An arginine in a proline-rich loop near the start of the target chain is the most distinctive residue of this site, a long, charged side chain among mostly nonpolar neighbors. The target is a HAD-IIIA family hydrolase from Hyphomicrobiales, possibly a single domain of it. All structures and binding outcomes here come from computation rather than experiment.

Target: MMPARPKLFIFDVDGTLRWMHTPGRRYPLAVGDWSLMPNVAQVLRAIPWSVESPWLGIASNQPGVGAGIVSEAQARGMIVDTIEEAFGIAPPARLEIEMCICPDGAECSRKKPNPGMLTELLRKFSVSCTEALYVGDQRIDAEAANRAGIKFSWAQEFFGSDPRGA

Starting minibinder, 88 residues: HHSSPAARRRAAQRRALLELLRDILEAYESGSGSFGGIPPIQLSWLLEDAEEQLEELEESEEEDEDEMTEEEREEMREVVRRLREAMQ

This is the structural model for those sequences.
């Protein structure tokens, strides 16, 4: 028996929805620093997002904020820009963005692999951990999901690899 | 006479779903035996969504210029049928 579709889809951002043009860069400093990952727009636009379900959540470590390299408003704005580009129309009616602004090396219950951002999304949408799916590209994403009791999918699998681009 | 913004967004979502399912079927039929890397469980969700949306369209009495055409609806029915067969 196949499991039911999640009511809440949660996504990491950097390395999952967008990639940085500058080698080694882990987050954008300005508009124009990224492109959407392959198939992101196609897959996201096919999901029938609605006020009842499914819903869209974001969980992103943004250590550049705590490091003083970008402001919190800039980091959040560029996440919103990424979502708007992916949808090409208004984002889903029910969208929640959780950022962790703690710098690298800081102890923080929200910073992945800790589950705080994921558990906050569960609380905000009033869903159980079994009703959500977290999609990410790094081991810290998978570990955060595991600690939150949320099923995890690798971004390459969720968005599908392009055989021609492999 | 004009579709609402909500209706246009719903029609666009349905077309995006059709395009994705076509791409998945094409990947399968190109000889790889895979669904473009899409896990079977996720494909199952997409197919259930498509079937529900086709049923909703068949129950609708309203004509909407921006909605899926009968040709597009038939394409979706065929792609769903072939993908269901491929998953067996």
């Amino acid at each position: 028996m196949m499991p039911a579709r999640p009511k809440l889809f949660i996504f990491d951002v950097d390395g999952t929805l967008r990639w940085m043009h500058t080698p080694g860069r882990r987050y954008p400093l300005a508009v124009g620093d990224w492109s959407l990952m392959p198939n992101v727009a196609q897959v996201l636009r096919a999901i029938p997002w609605s006020v009842e379900s499914p819903w869209l959540g974001i969980a992103s470590n943004q250590p550049g904020v705590g490091a003083g390299i970008v402001s919190e408003a800039q980091a959040r704005g560029m996440i919103v820009d990424t979502i708007e580009e992916a949808f090409g129309i208004a984002p889903p009616a029910r969208l929640e963005i959780e950022m962790c602004i703690c710098p690298d090396g800081a102890e923080c219950s929200r910073k992945k692999p800790n589950p705080g951002m994921l558990t906050e999304l569960l609380r905000k949408f009033s869903v159980s951990c079994t009703e959500a799916l977290y999609v990410g590209d790094q081991r810290i994403d998978a570990e955060a999901a595991n600690r939150a009791g949320i099923k995890f999918s690798w971004a390459q699998e969720f968005f599908g690899s392009d055989p021609r681009g492999a | 006479h004009h579709s609402s913004p909500a209706a246009r967004r719903r029609a666009a979502q349905r077309r995006a779903l059709l395009e994705l399912l076509r791409d998945i079927l094409e990947a399968y039929e190109s000889g790889s035996g895979s669904f473009g890397g899409i896990p079977p469980i996720q494909l199952s969700w997409l197919l259930e969504d498509a079937e529900e949306q086709l049923e909703e369209l068949e129950e609708s009495e309203e004509e909407d210029e921006d909605e899926m055409t009968e040709e597009e609806r038939e394409e979706m029915r065929e792609v769903v049928r072939r993908l269901r067969e491929a998953m067996q």

In the starting model, binder helix 1 lies along target V43, R45 and A46, and a binder loop passes target E157 and S161. On helix 2, binder W45 rests on target A4, R5, P6 and L133, while binder D49 forms a salt bridge with R5. Every substitution is in the binder, and each trial is compared with the baseline, the best design so far.

Would D23N/L46F be a stronger or a weaker candidate for binding the target?

Result: Stronger, by prediction. Neither original residue has a steady contact. Now binder N23, on helix 1, hydrogen-bonds to target Q42, and binder F46, on helix 2, reaches nonpolar target A46 and I47. An amide partner and a larger hydrophobic surface may each help. Both substitutions enter the baseline.

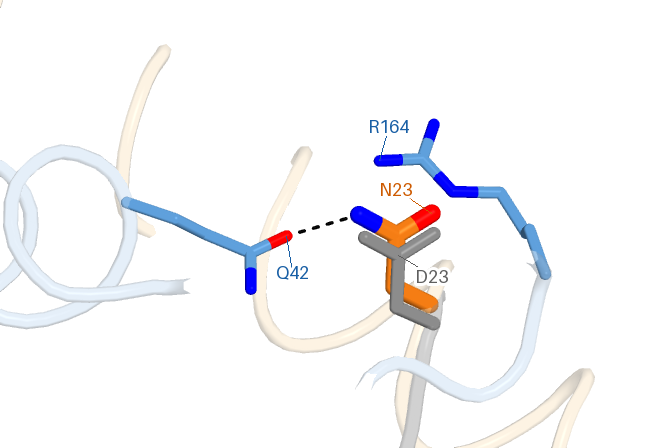
D23N with target Q42 and R164; close-ups show the old side chain in gray, the new in orange and target residues in blue. The close-ups each come from a single predicted structure, whose polar contacts are dashed; the text follows the consensus of the predictions, so the two can differ.

Does A16D/L17Y/N23D give better predicted affinity than the baseline?

Result: No, far poorer. No reliable pose emerges. In the baseline, these helix 1 positions touch target R45, A46 and Q42, respectively, but without a pose the loss cannot be traced to any of them.

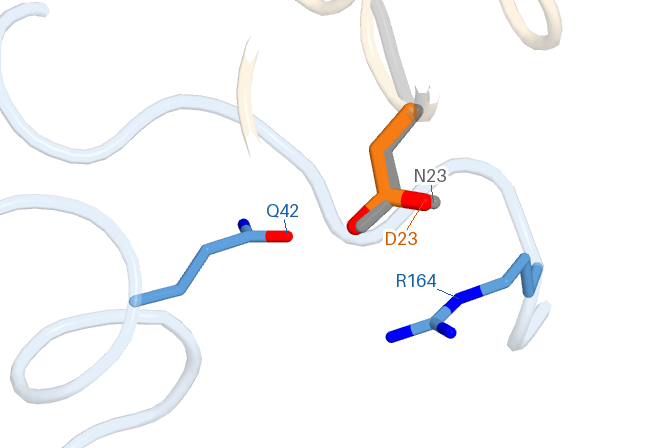
N23D with target Q42 and R164, the variant laid onto the earlier pose.

Is predicted binding up, down or flat after G37N/I38M/W45Y?

Result: Flat. Binder Y45 keeps tryptophan's hydrogen bond to the target P3 backbone and picks up M2, but loses A4, P6, F9 and L133. In the binder loop, M38 keeps the contact with target G160, and N37 bonds to the target S161 backbone as G36 lets go. Gains and losses may cancel.

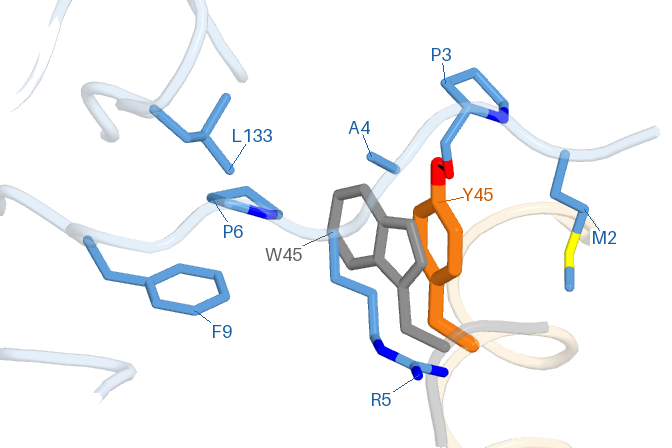
W45Y with target M2, P3, A4, R5, P6, F9 and L133.

What does Q13Y/W45Y do to the modelled strength of the complex?

Result: Weakens it greatly. The binder shifts, and neither tyrosine holds a steady contact. Gone are the tryptophan's contacts and the hydrogen bond from binder Q13, on helix 1, to the target A46 backbone. Disturbing both helices at once may be too much.

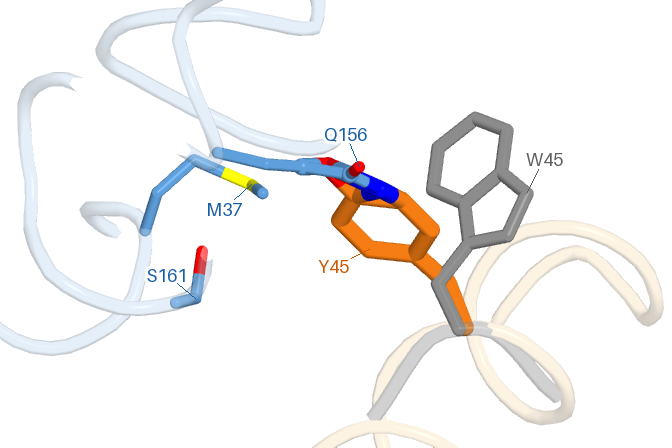
W45Y with target M37, Q156 and S161, the old binder laid onto the new pose.

If L20N/I41L were built, would it be expected to beat the baseline?

Result: Probably not; it falls far short. Binder N20, on helix 1, still touches target Q42 and A46 and adds a hydrogen bond to Q42. Binder L41, on helix 2, keeps target P3 but loses M2, and binder W45 loses target A4. The new bond may not repay burying a polar group where leucine sat.

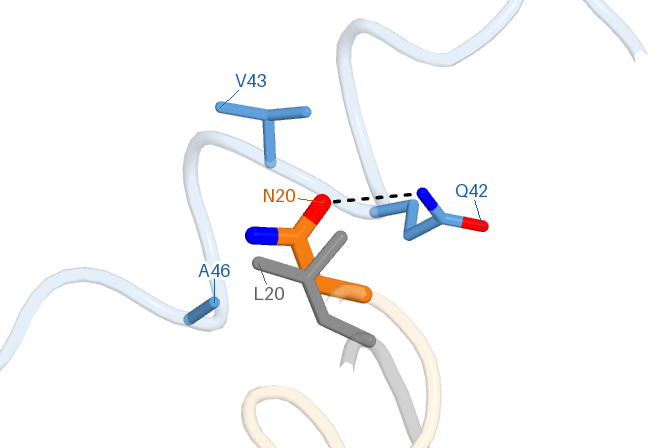
L20N with target Q42, V43 and A46.

Would A27Q/F46L make a stronger or a weaker candidate?

Result: Weaker, the prediction suggests. Leucine gives up the ring's contacts with target A46 and I47, and binder N23 loses its bond to target Q42. Binder Q27, on helix 1, only grazes target S161, which seems little compensation.

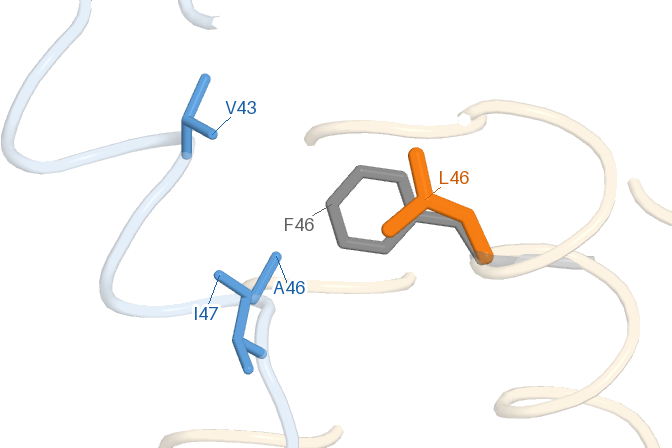
F46L with target V43, A46 and I47.

Does L17Y/W45I improve on the baseline's computed affinity?

Result: No, it is far poorer, with no dependable pose. Isoleucine lacks the broad ring and NH that binder W45 offers the target's N-terminal loop, and tyrosine may crowd target A46 where binder L17 fits. Either could be responsible.

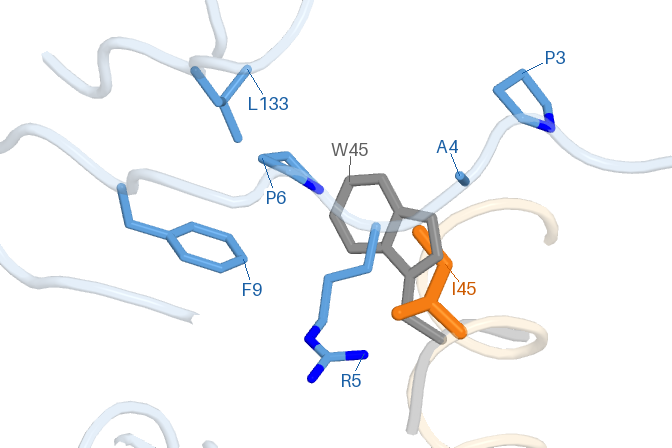
W45I with target P3, A4, R5, P6, F9 and L133, the variant laid onto the earlier pose.

Up, down or flat: modelled binding after G37E/Q42W/W45V?

Result: Sharply down. Binder V45 only brushes target P3 and R5. Binder W42, on helix 2, takes over target P6 and L133 but loses glutamine's bond to the F158 backbone. The pose shifts, binder F46 loses its contacts, and binder E37 finds no steady partner. This relocated tryptophan seems a poor stand-in.

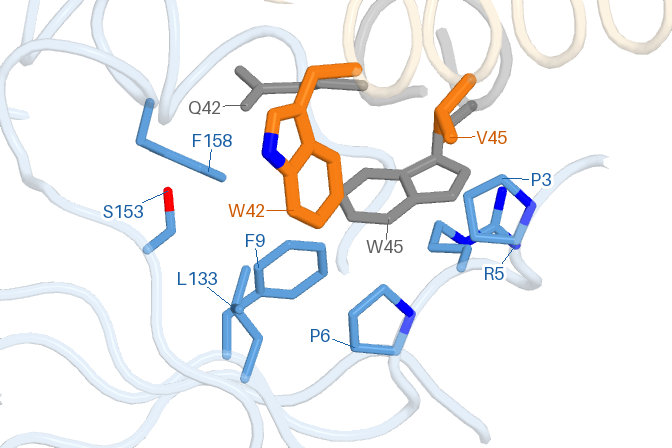
W45V/Q42W with target P3, R5, P6, F9, L133, S153 and F158.

How does L17M/W45F affect the predicted strength of the complex?

Result: Weakens it greatly. Binder M17 touches target A46 as leucine did. Binder F45 covers target M2 through R5, but misses P6, F9 and L133 and cannot hydrogen-bond to P3. Binder F46 also leaves target A46 and I47. An aromatic ring alone appears insufficient at position 45.

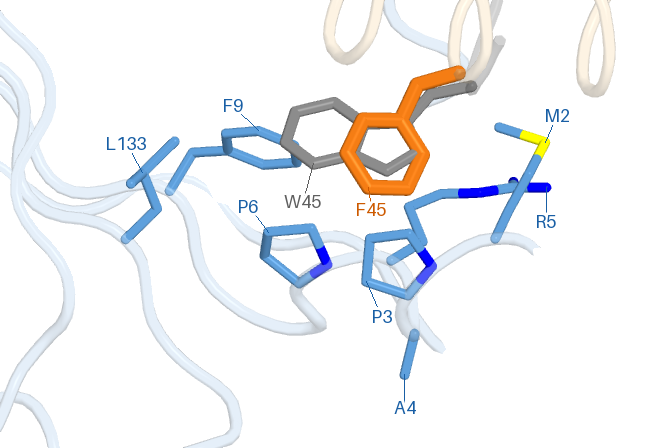
W45F with target M2, P3, A4, R5, P6, F9 and L133.

Would a P39L/F46N variant be expected to outdo the baseline?

Result: Probably not; it falls far short and has no credible pose. Binder P39 normally rests on target E157, and binder F46 on target A46 and I47. A loop loosened by losing proline, or an amide facing a nonpolar patch, could contribute.

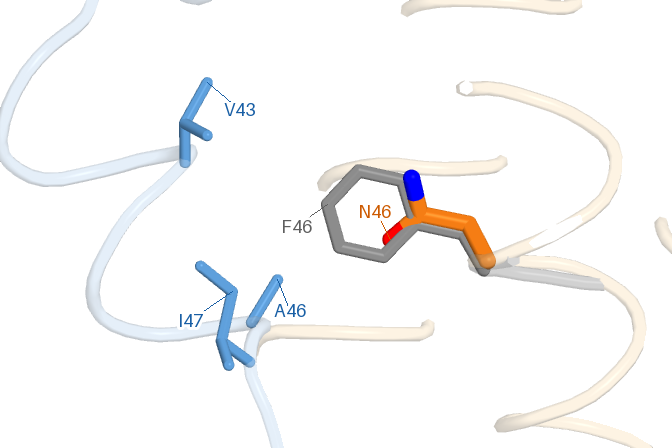
F46N with target V43, A46 and I47, the variant laid onto the earlier pose.

Is I38M/P39S/Q42V a stronger or a weaker candidate?

Result: Stronger, as modelled. Binder S39 has the backbone NH that proline lacks, and hydrogen-bonds to the target E157 backbone. Binder V42 loses glutamine's hydrogen bond but stays against target F158, a suitable nonpolar partner. Binder M38 trades firm contact with target G160 for light touches on V43, E157, F158 and G160, and binder F46 gains target V43. The credit cannot be divided, and all three enter the baseline.

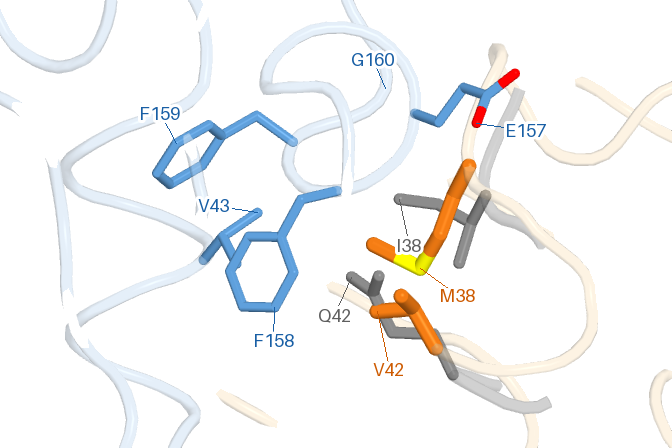
I38M/Q42V with target V43, E157, F158, F159 and G160.

Does Q13W/G36E give better predicted affinity than the baseline?

Result: No, about equal. Binder W13 preserves the bond to the target A46 backbone, plausibly through its ring NH, and still touches P48, though not I47. Binder loop position 36 stays marginal, grazing target G160.

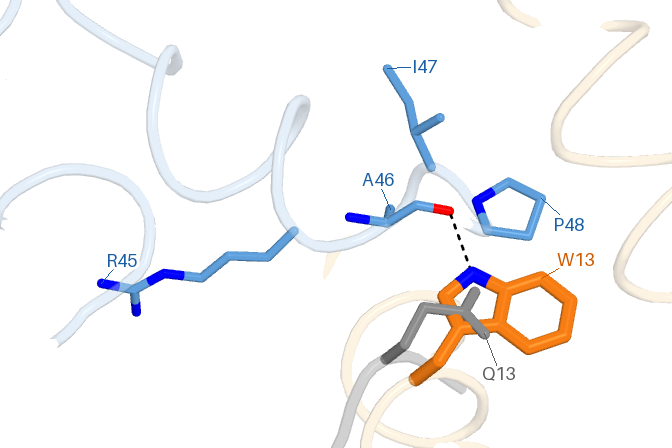
Q13W with target R45, A46, I47 and P48.

Is computed binding up, down or flat after N23D/M38V/W45L?

Result: Far down, with no reliable pose. Leucine cannot reproduce binder W45's bonds to the target P3 and A4 backbone. That is a likely cause, though the changes facing target Q42 and F158 are not separated from it.

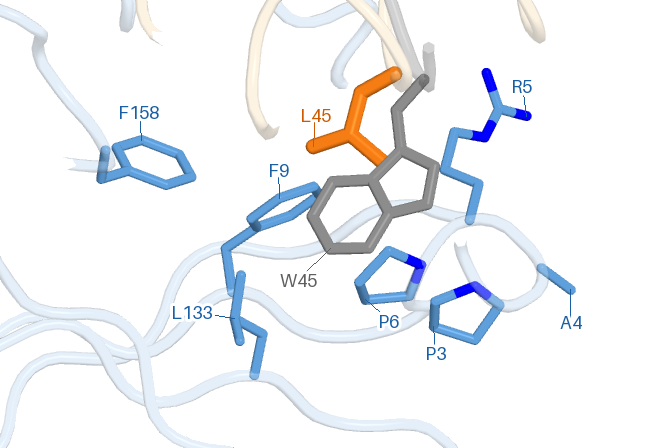
W45L with target P3, A4, R5, P6, F9, L133 and F158.

What does F46L/D49W do to the modelled strength of the complex?

Result: Nothing notable. Binder L46 loses target V43, A46 and I47, while binder W49 spreads over target R5, F9, I47 and P48. The aspartate's salt bridge goes, but binder E48 and E52 now pair with target R5. The new ring and the glutamates may make up the losses.

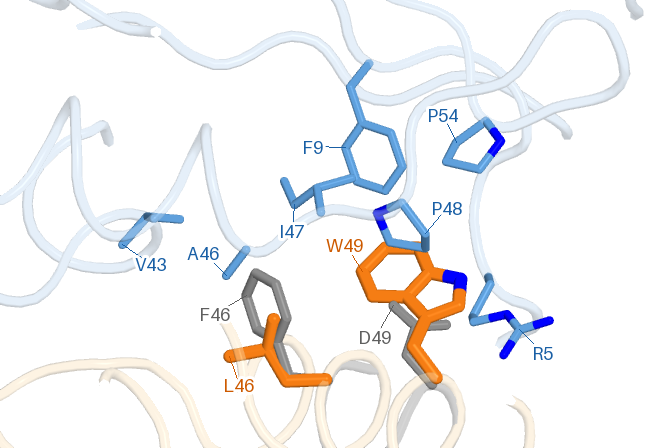
D49W/F46L with target R5, F9, V43, A46, I47, P48 and P54.

If built, would L17S/S39K/W45N be expected to beat the baseline?

Result: Probably not; it falls short. Binder K39 keeps the backbone bond to target E157. However, binder S17 only skims target A46, and binder N45 hardly reaches target M2 and P3. These small polar residues probably leave nonpolar surface uncovered.

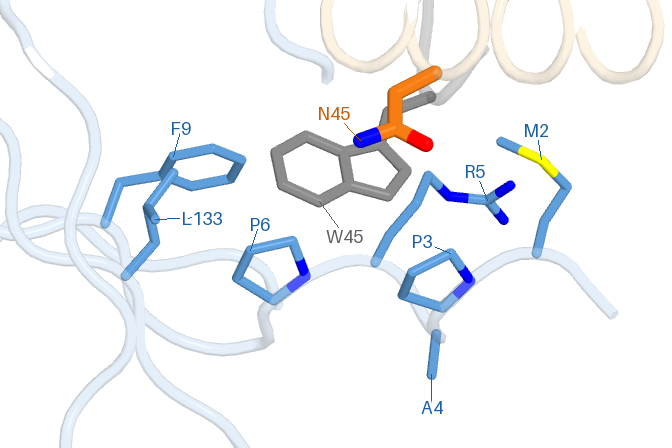
W45N with target M2, P3, A4, R5, P6, F9 and L133.

Would A16S/F46H/Q53E be a stronger or a weaker candidate?

Result: Neither; it is predicted to be equivalent. Binder S16 sits against target R45 as alanine did, and position 53, on helix 2, still just grazes target P48. Binder H46 only lightly touches target V43 and I47, and the contacts do not explain why that loss is tolerated.

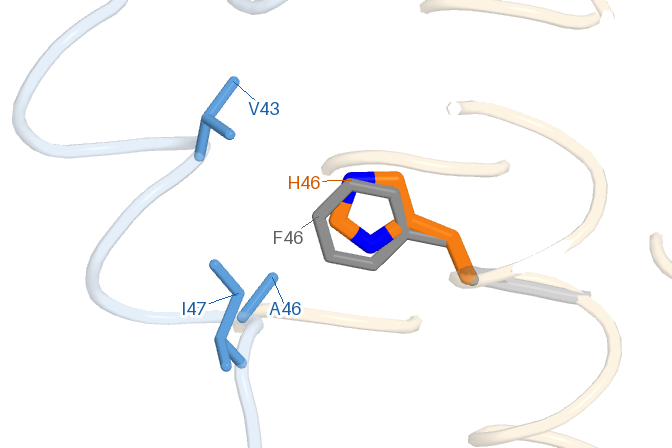
F46H with target V43, A46 and I47.

Does N23D/P40W improve computed affinity?

Result: No, it is about equal. Binder D23 loses the hydrogen bond to target Q42, suggesting that this bond is dispensable here. Binder W40, on helix 2, only brushes target M2, as proline did.

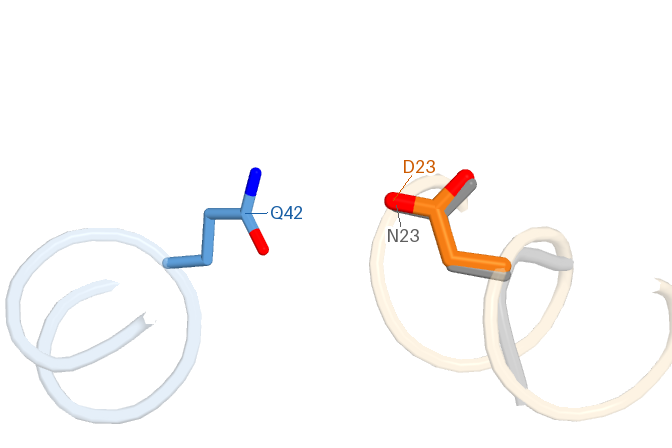
N23D with target Q42.

Up, down or flat: predicted binding after S39P/I41E/D49W?

Result: Flat, in a shifted pose. Binder P39 touches target E157 without the backbone bond, and binder W45 loses its bond to target P3. Perhaps in compensation, binder E41 leaves P3 for a salt bridge with target K151, binder W49 covers target R5, F9, I47 and P48, and binder E48 takes over the pairing with R5.

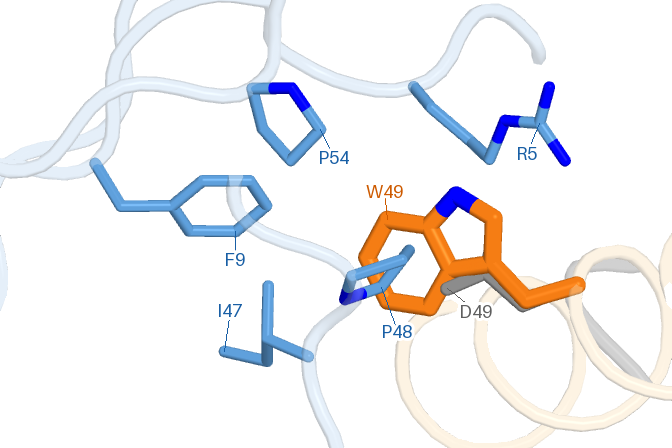
D49W with target R5, F9, I47, P48 and P54.

The best design overall carries D23N/I38M/P39S/Q42V/L46F. It is predicted to bind far better than the start, with a confidently modelled interface.

Final design: HHSSPAARRRAAQRRALLELLRNILEAYESGSGSFGGMSPIVLSWFLEDAEEQLEELEESEEEDEDEMTEEEREEMREVVRRLREAMQ

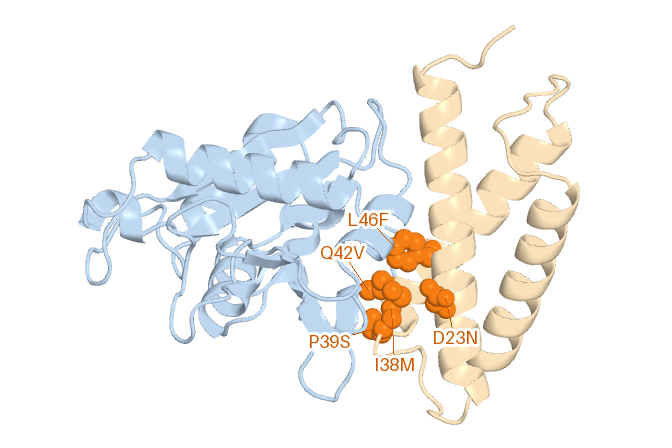
The final complex, with the target pale blue, the binder pale orange and side chains that differ from the start as orange spheres.

Above all, the predictions favor tryptophan at binder position 45, covering target A4, R5, P6, F9 and L133 while hydrogen-bonding to the P3 and A4 backbone. Every variant replacing it fares worse except one with tyrosine and accompanying loop changes, although it is never replaced alone.

Around target V43, A46 and I47, the predictions favor nonpolar side chains at binder positions 17, 20 and 46, with leucine, leucine and phenylalanine in the best design. Position 46 has some latitude, accepting histidine in one variant, and leucine when W49 is present. Binder position 13 does well with a side chain that bonds to the target A46 backbone. Target R5 is well served by an acidic partner, whether binder D49 or a nearby glutamate. Across the site, the favored combination is a backbone NH at binder 39 for target E157 and a compact valine at binder 42 against target F158. Binder N23's bond to target Q42 appears optional.

The models suggest avoiding small or aliphatic residues at binder position 45 and polar ones at 17 and 20, and treating tyrosine at 13 or 17 with caution. Each of these warnings rests on variants with several substitutions.